Antibody mutations against a Vagococcus fluvialis SDR family oxidoreductase

Target, the oxidoreductase or possibly one domain of it: MNVLIIGSTGFIGKEVVKQLADKDINLPLLVRNKEKAKHLQKFNKSKIQLITGDLTLPNLGLSFKDKEIALSCNSIIHCGGPMDITLTKEDAKTAFLNGAKHVADLAKVIHKKME

Starting antibody Fv: VH: QVQLPESGPRLVKPSETLSLTCSVSGESINSIIFSWTWIRQHPGKGLEWIGNIYYSGSTNYSPSLKTRLTISIDTSKNQFYLRLNSATAADTAVYYCARLNVYGGFQILVIGIKDVWGQGTTVTVSS VL: DIVMTQSPLSLPVTPGEPASISCRSSQSVGKIAGLSLLDWYLQKPGQSPQLLIYLALLRASGVPDRFSGSGSGTYFTLKISRVEAEDVGVYYCMQSSGGLYTFGQGTKVEIK

Modelled complex:
Amino acid sequence: MNVLIIGSTGFIGKEVVKQLADKDINLPLLVRNKEKAKHLQKFNKSKIQLITGDLTLPNLGLSFKDKEIALSCNSIIHCGGPMDITLTKEDAKTAFLNGAKHVADLAKVIHKKME
Amino acid sequence: QVQLPESGPRLVKPSETLSLTCSVSGESINSIIFSWTWIRQHPGKGLEWIGNIYYSGSTNYSPSLKTRLTISIDTSKNQFYLRLNSATAADTAVYYCARLNVYGGFQILVIGIKDVWGQGTTVTVSS
Amino acid sequence: DIVMTQSPLSLPVTPGEPASISCRSSQSVGKIAGLSLLDWYLQKPGQSPQLLIYLALLRASGVPDRFSGSGSGTYFTLKISRVEAEDVGVYYCMQSSGGLYTFGQGTKVEIK
């Protein structure tokens, strides 16, 4: 079982990764910066894989190889809004909804491929 | 495999408390991405949502049942519970527990993880 | 208090023919990421319900591609492009706006 995690370095996302890490699940984590996210791999080094992307971009800004990893997932968990605490409530909600749109577009491709 | 067997008394007398247990096997009930849900189905009728509980103990209750309803969770036993006070014949139904995804309320979007339902247990409220 | 109204309540079908079930809400169903918080469940005879379509549009794992969902706002549709004998049962829409869940009354699909 392969589960793509988005927002894994945020407060909610870290808890999701921690809770799933000891299950028999492969966990590709979409991150902006692999070095800042490297500490998450300690929860399960063999199951946690970092892929580089940008939630604000179409196709999550994934390279061809990283997109293939994302498309291999059966499920997606998109956690939290933007990491910028200086945003207003409305701007933070808008940023989360915009990112969720790109996640939903990817999910439609994954569900068609699973069929 | 995740399974959610329901258990509890099949016969409840009017005015007494209807109590059910859902035992979760194959995964931890302590999950941020799921809600733990009770749903019932009256004889020959459709599905009715009762309420849910999150791993944190936070609950949502159907407005029609709220005054009589308690849903609780015990993460150490991997179980969650339904208590419906002051039972009447109108509470006769098949009761399901289910694991459903959390949407929106925690800024979490969960896609592609399927629901899990118990087999259902019939409770009759009769003298 | 969102009321979900399904139509028709009873749907006799001939295998191989298309079928359509509608679900109308008393107020606009909430959204996440542009997707409506509306799910479709199937309860086959003698079984527990199972998720068929979620977020109005997406098929659950293992659901055949003859099933499709559409709609937004207050009106949603489940379509079966070619009904098979195994598709009999009661179909329910369910909305989950605001953390309160409401089922439609159900649509019983049965073979003529």
């Amino acid at each position: 079982m392969n589960v793509l995690i988005i927002g894994s370095t945020g407060f909610i996302g870290k808890e999701v990764v921690k809770q799933l890490a000891d299950k028999d699940i492969n966990l590709p984590l979409l991150v902006r910066n692999k070095e800042k996210a490297k500490h998450l791999q300690k929860f399960n080094k063999s199951k946690i894989q970092l892929i580089t992307g940008d939630l604000t971009l179409p196709n999550l800004g994934l390279s061809f190889k990283d997109k293939e990893i994302a498309l291999s997932c059966n499920s997606i968990i998109h956690c939290g809004g933007p990491m910028d605490i200086t945003l207003t409530k409305e701007d933070a909600k808008t940023a989360f909804l915009n990112g969720a749109k790109h996640v939903a577009d990817l999910a439609k491709v994954i569900h068609k491929k699973m069929e | 495999q995740v399974q959610l067997p329901e258990s509890g008394p099949r016969l409840v007398k009017p005015s007494e408390t209807l109590s059910l247990t859902c035992s979760v096997s194959g995964e931890s009930i302590n999950s941020i991405i799921f809600s733990w849900t009770w749903i019932r189905q009256h004889p020959g009728k459709g599905l009715e949502w009762i309420g849910n509980i999150y791993y944190s103990g936070s609950t949502n209750y159907s407005p029609s049942l709220k005054t009589r309803l308690t849903i609780s969770i015990d993460t150490s036993k991997n179980q969650f519970y339904l208590r419906l006070n002051s039972a009447t014949a109108a509470d006769t139904a098949v009761y399901y527990c289910a694991r459903l995804n959390v949407y929106g309320g925690f800024q979490i979007l969960v896609i592609g993880i399927k629901d899990v339902w118990g087999q259902g247990t019939t409770v009759t409220v009769s003298s | 208090d969102i009321v979900m109204t399904q139509s028709p309540l009873s749907l006799p079908v001939t295998p191989g023919e298309p079928a359509s079930i509608s679900c109308r809400s008393s107020q606009s169903v909430g959204k996440i990421a542009g997707l409506s918080l509306l799910d479709w469940y199937l309860q086959k005879p003698g079984q527990s319900p199972q998720l068929l379509i979620y977020l109005a549009l997406l098929r659950a794992s293992g659901v055949p591609d003859r099933f499709s969902g559409s709609g937004s706002g207050t009106y949603f549709t489940l379509k079966i492009s070619r009904v098979e004998a195994e598709d009999v049962g009661v179909y329910y829409c369910m909305q989950s706006s605001g953390g309160l869940y409401t089922f439609g009354q159900g649509t019983k699909v049965e073979i003529k």

Heavy- and light-chain residues carry H: and L:, target residues have no prefix, and numbering is sequential along each chain. All structures and effects here come from comparing predicted complexes, not from experiment.

The site is a target strand, S75 to C79, flanked by helices. CDR-H3 runs alongside it, making backbone hydrogen bonds to S75, I76, H78 and G80. On one flank, CDR-H1 meets V16 and Q19. On the other, the light chain touches A100, A104 and H111, and L:R59 forms a salt bridge with E115. Each round mutates the incumbent, the best design so far.

1. H:Y103P with H:I108V is predicted to diminish binding sharply, and no reliable complex emerges. H:Y103 has no steady target contact, while H:I108 packs on I12. Proline may distort CDR-H3, or valine may be too short, but the pair cannot be separated.

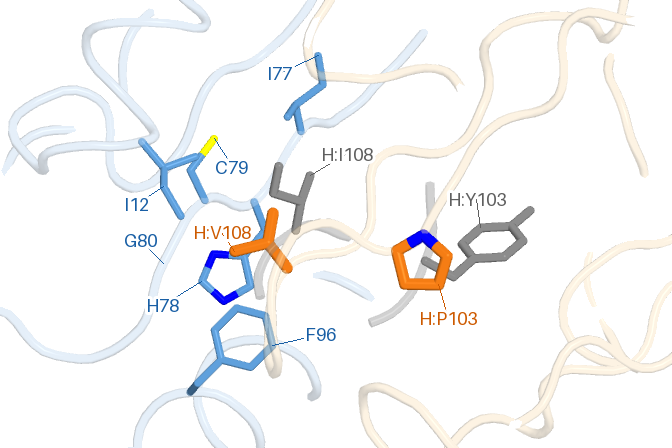
H:I108V and H:Y103P overlaid on the earlier pose near I12, I77 and C79, with old side chains gray, new ones orange and target residues blue. Dashes in these pictures mark polar contacts in a single prediction; the description keeps to bonds found in a majority of the models.

2. With H:S31M, computed binding goes up greatly. This CDR-H1 serine only grazes Q19, whereas methionine packs against it, probably because the longer, flexible side chain reaches more of the helix surface. The mutation is kept.

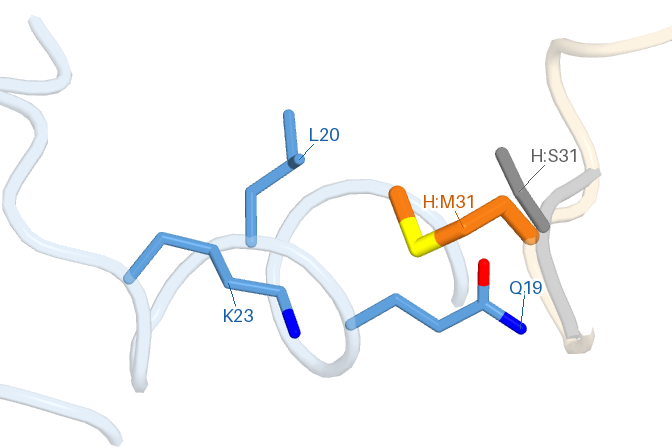
H:S31M beside Q19, L20 and K23.

3. Combining H:I32F, H:I111P and H:G112A is computed to be highly unfavorable, leaving the binding mode uncertain. In the incumbent, these positions hydrogen-bond through their backbones to Q19, I76 and S75, respectively, and the isoleucines also pack on the helices. Three anchors change at once, and any could be responsible.

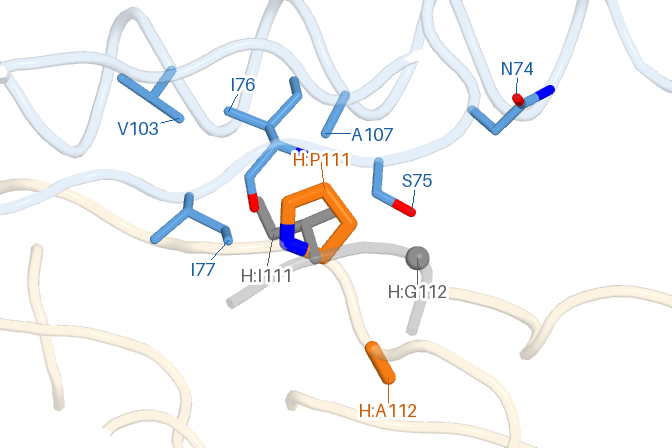
H:I111P and H:G112A overlaid on the earlier pose near S75, I76 and A107.

4. Computed binding drops steeply with H:L109K and L:R59N, and the Fv finds no dependable placement. H:L109 packs on H78 and pairs with its backbone, so lysine may bring charge into a sheltered spot. In CDR-L2, asparagine cannot reproduce the arginine's salt bridge to E115.

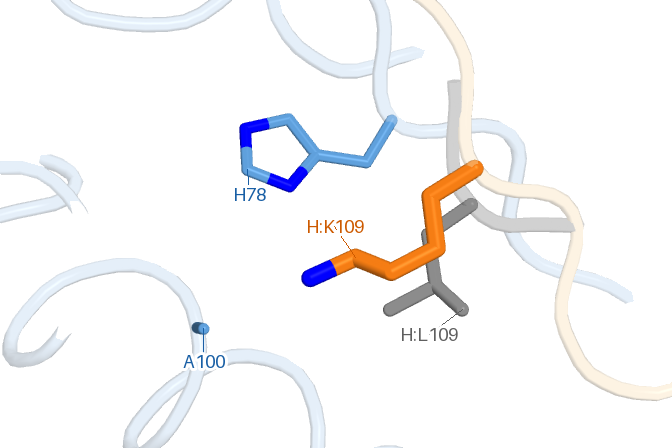
H:L109K near H78 and A100.

5. Together, H:N30S, H:F106W and L:L58F are predicted to boost binding. H:S30 retains the backbone hydrogen bond to Q19. H:F106 only brushes I12, but tryptophan lies against K89 and K93. L:L58 just reaches K108, while phenylalanine covers A107, K108 and H111. Larger rings plausibly suit the long hydrocarbon stems of these lysines, though no single mutation can be credited. All three carry forward.

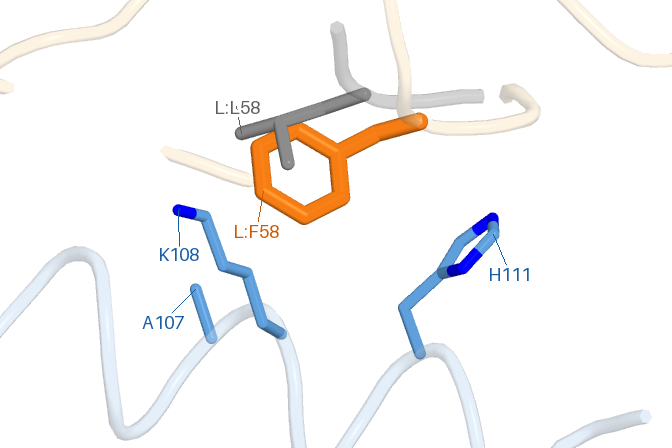
L:L58F beside A107, K108 and H111.

6. H:W106M, H:Q107Y and H:G112T send computed binding far down. Methionine gives up the lysine packing, and tyrosine skims several residues without the glutamine's I12 packing or backbone bond to G80. Threonine adds hydrogen bonds to N74 and S75, but neighboring H:I113 loses its packing on S75 and I77. The new polar contacts apparently cannot offset these losses.

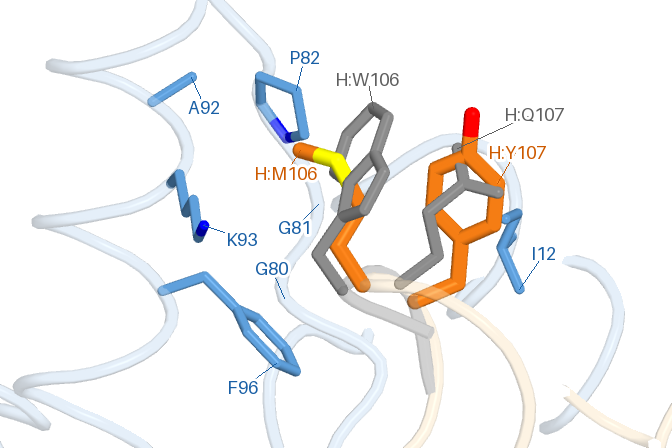
H:Q107Y and H:W106M near I12, G80, K93 and F96.

7. H:I111P alone is predicted to diminish binding severely, with no credible docking. The isoleucine packs on A107 and pairs with the backbone of I76. Proline lacks an amide hydrogen and restricts the backbone, so it probably breaks that pairing. This mutation could by itself account for round 3.

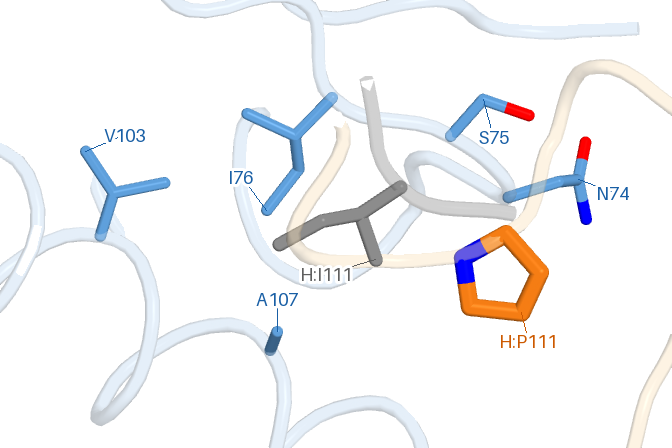
H:I111P overlaid on the earlier pose near I76, V103 and A107.

8. The pair H:I111F and L:L35I is computed to be favorable. Phenylalanine preserves the I76 backbone bond and extends packing from A107 to I76, V103 and A104, seemingly filling a hydrophobic hollow between strand and helix. L:I35 touches A104 more lightly than leucine does. Elsewhere, L:I32 gains packing on F96 and L:R59 on H111, while H:V110 loosens from I77 and L:D65 nears the like-charged E115. This becomes the incumbent.

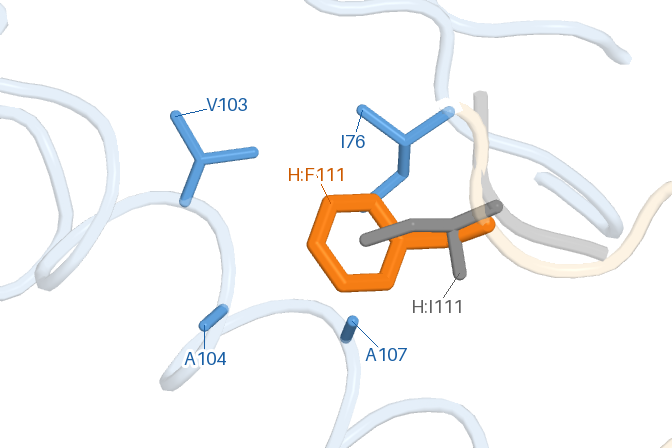
H:I111F among I76, V103, A104 and A107.

9. A large fall in computed binding follows H:L109P, H:G112Y and L:L57S, and the complex is poorly defined. Proline may disrupt backbone pairing with H78, and tyrosine may crowd the spot where glycine bonds to S75. L:L57 makes only a glancing contact with K108, so the heavy-chain mutations are the likelier causes.

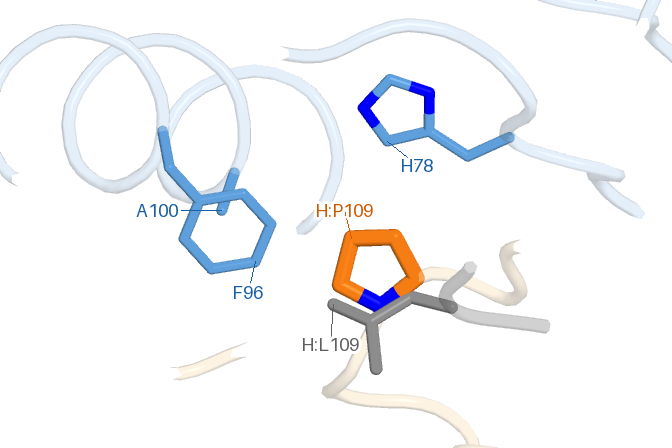
H:L109P near H78, F96 and A100.

10. Reverting two positions, H:W106F and H:F111I, is computed to be strongly unfavorable. The tryptophan's packing on G81, K89, A92 and K93 shrinks to a faint touch on G80. H:I111 keeps the backbone bond but packs only on A107. Both smaller side chains appear to leave surface uncovered.

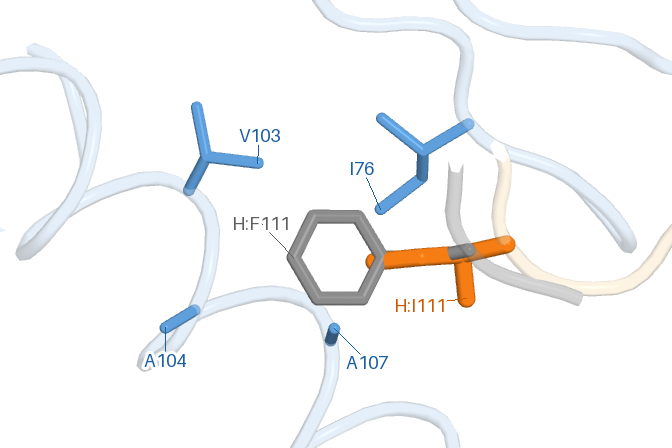
H:F111I near I76, V103, A104 and A107.

11. Computed binding goes up with H:I108F and H:V110I. Where H:I108 packs only on I12, phenylalanine spans I12, V16, I77 and C79, bridging helix and strand. H:I110, one carbon larger than valine, turns a light touch on I77 into packing. H:L109 also settles onto H78 and A100, although H:I32 loses its packing on I12. Fuller coverage of this nonpolar face is the likely benefit, and both mutations stay.

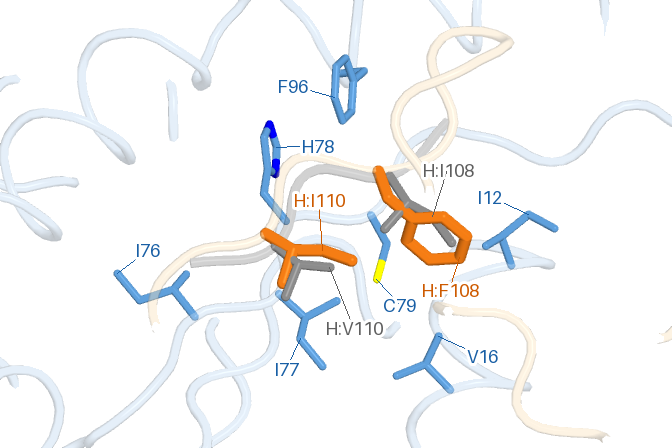
H:I108F and H:V110I beside I12, V16, I77 and C79.

12. H:F111I with L:G30A is predicted to diminish binding greatly. Neither residue at L:30, in CDR-L1, contacts the target steadily, whereas H:I111 again forfeits packing on I76, V103 and A104. That points to the lost ring, though alanine could affect its loop indirectly.

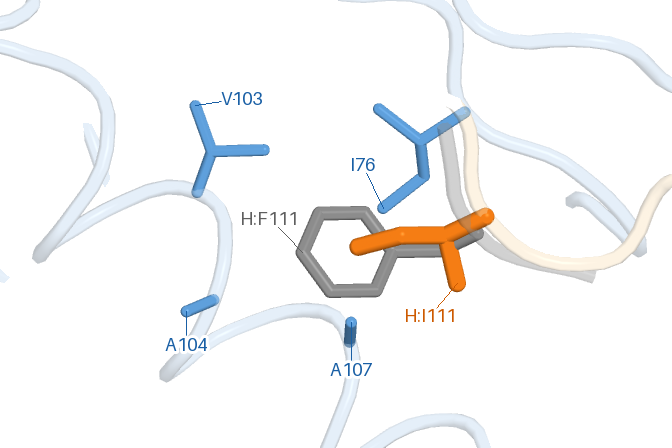
H:F111I with I76, V103, A104 and A107.

13. Pairing H:F111I with L:I35L takes computed binding down heavily. Both residues at L:35 pack on A104, but H:I111 packs only on A107. H:F108 also loses I77 and the L:R59 salt bridge disappears, despite added packing by H:I32 and H:L109. Three different pairings now suggest that H:111 is better as phenylalanine.

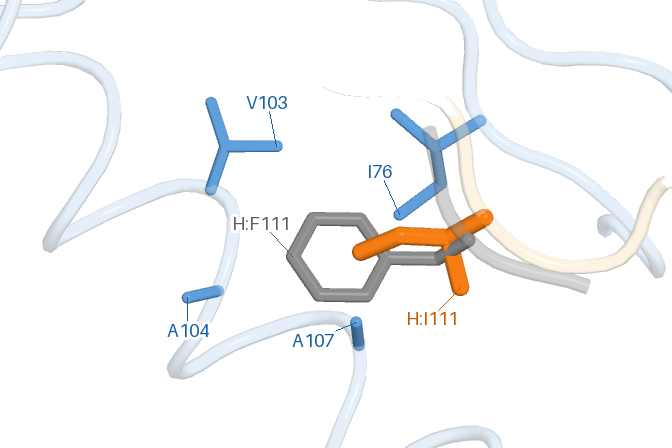
H:F111I beside I76, V103, A104 and A107.

14. H:I33T and L:A33L are computed to be very unfavorable together. Threonine, smaller and more polar, scarcely reaches V16 and I77, on which isoleucine packs. L:L33 keeps A100 and adds F96, but H:W106 loses K93. Either weaker hydrophobic contact from CDR-H1 or crowding near the tryptophan could explain the result.

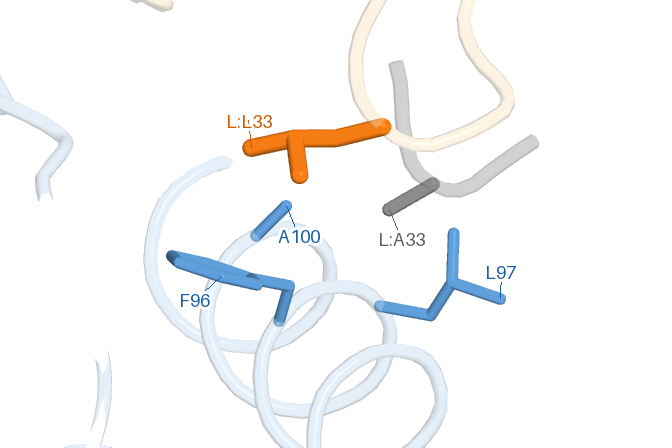
L:A33L near F96, L97 and A100.

15. L:F58Y leaves computed binding essentially unchanged. Tyrosine retains packing on A107 and K108 and adds H111, but its hydroxyl makes no hydrogen bond to the target. Either ring seems adequate, and the incumbent keeps phenylalanine.

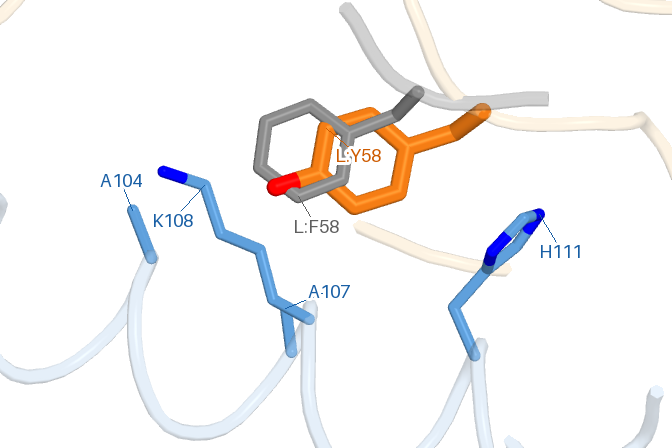
L:F58Y beside A107, K108 and H111.

16. With H:F108Y and L:I32L, computed binding goes down sharply. Tyrosine loses the packing on I12, V16, I77 and C79 and only skims the strand and F96. H:I33 also loses V16, and H:I113 loses I77. L:32 is marginal with either side chain, so the likelier cause is a hydroxyl that fits poorly in this nonpolar pocket.

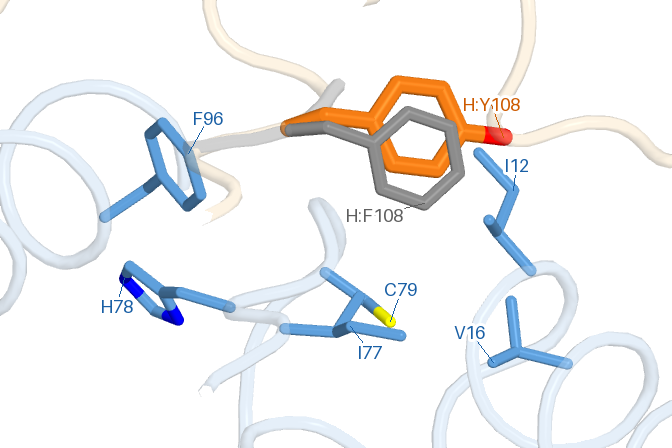
H:F108Y near I12, V16, I77 and C79.

The best design is the incumbent from round 11, carrying H:N30S, H:S31M, H:F106W, H:I108F, H:V110I, H:I111F, L:L35I and L:L58F. Its interface is confidently modelled, and it is predicted to bind far better than the start.

Final Fv: VH: QVQLPESGPRLVKPSETLSLTCSVSGESISMIIFSWTWIRQHPGKGLEWIGNIYYSGSTNYSPSLKTRLTISIDTSKNQFYLRLNSATAADTAVYYCARLNVYGGWQFLIFGIKDVWGQGTTVTVSS VL: DIVMTQSPLSLPVTPGEPASISCRSSQSVGKIAGISLLDWYLQKPGQSPQLLIYLALFRASGVPDRFSGSGSGTYFTLKISRVEAEDVGVYYCMQSSGGLYTFGQGTKVEIK

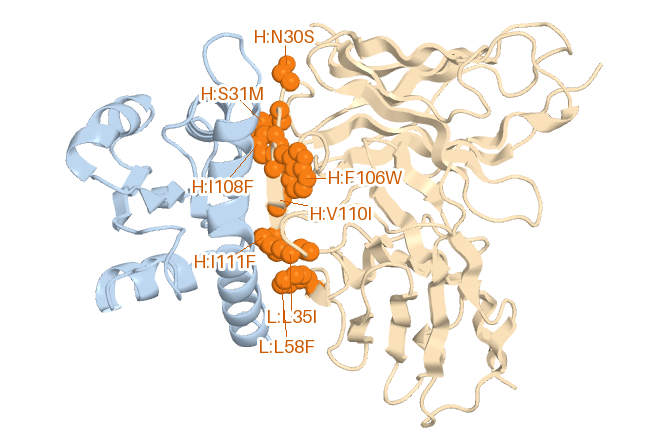
The final complex, with the target pale blue, the binder pale orange and side chains that differ from the start as orange spheres.

The predictions favor a CDR-H3 that pairs with the target strand through the backbones of H:Q107, H:L109, H:F111 and H:G112, with hydrophobic side chains on both faces. On one face, H:F108 fills the pocket at I12, V16, I77 and C79, supported by isoleucines at H:33, H:110 and H:113. On the other, H:F111 fits among I76, V103, A104 and A107, and H:L109 covers H78 and A100. Around the rim, they favor methionine at H:31 against Q19 and L20, tryptophan at H:106 against K93 and F96, an aromatic ring at L:58, and L:R59 opposite E115.

Avoid proline in the pairing segment, especially at H:111, and avoid shrinking that ring to isoleucine. Less certainly, since they appear only in combinations, the predictions disfavor replacing H:G112, shrinking H:W106, and putting polar or charged groups at H:33, H:108 or H:109.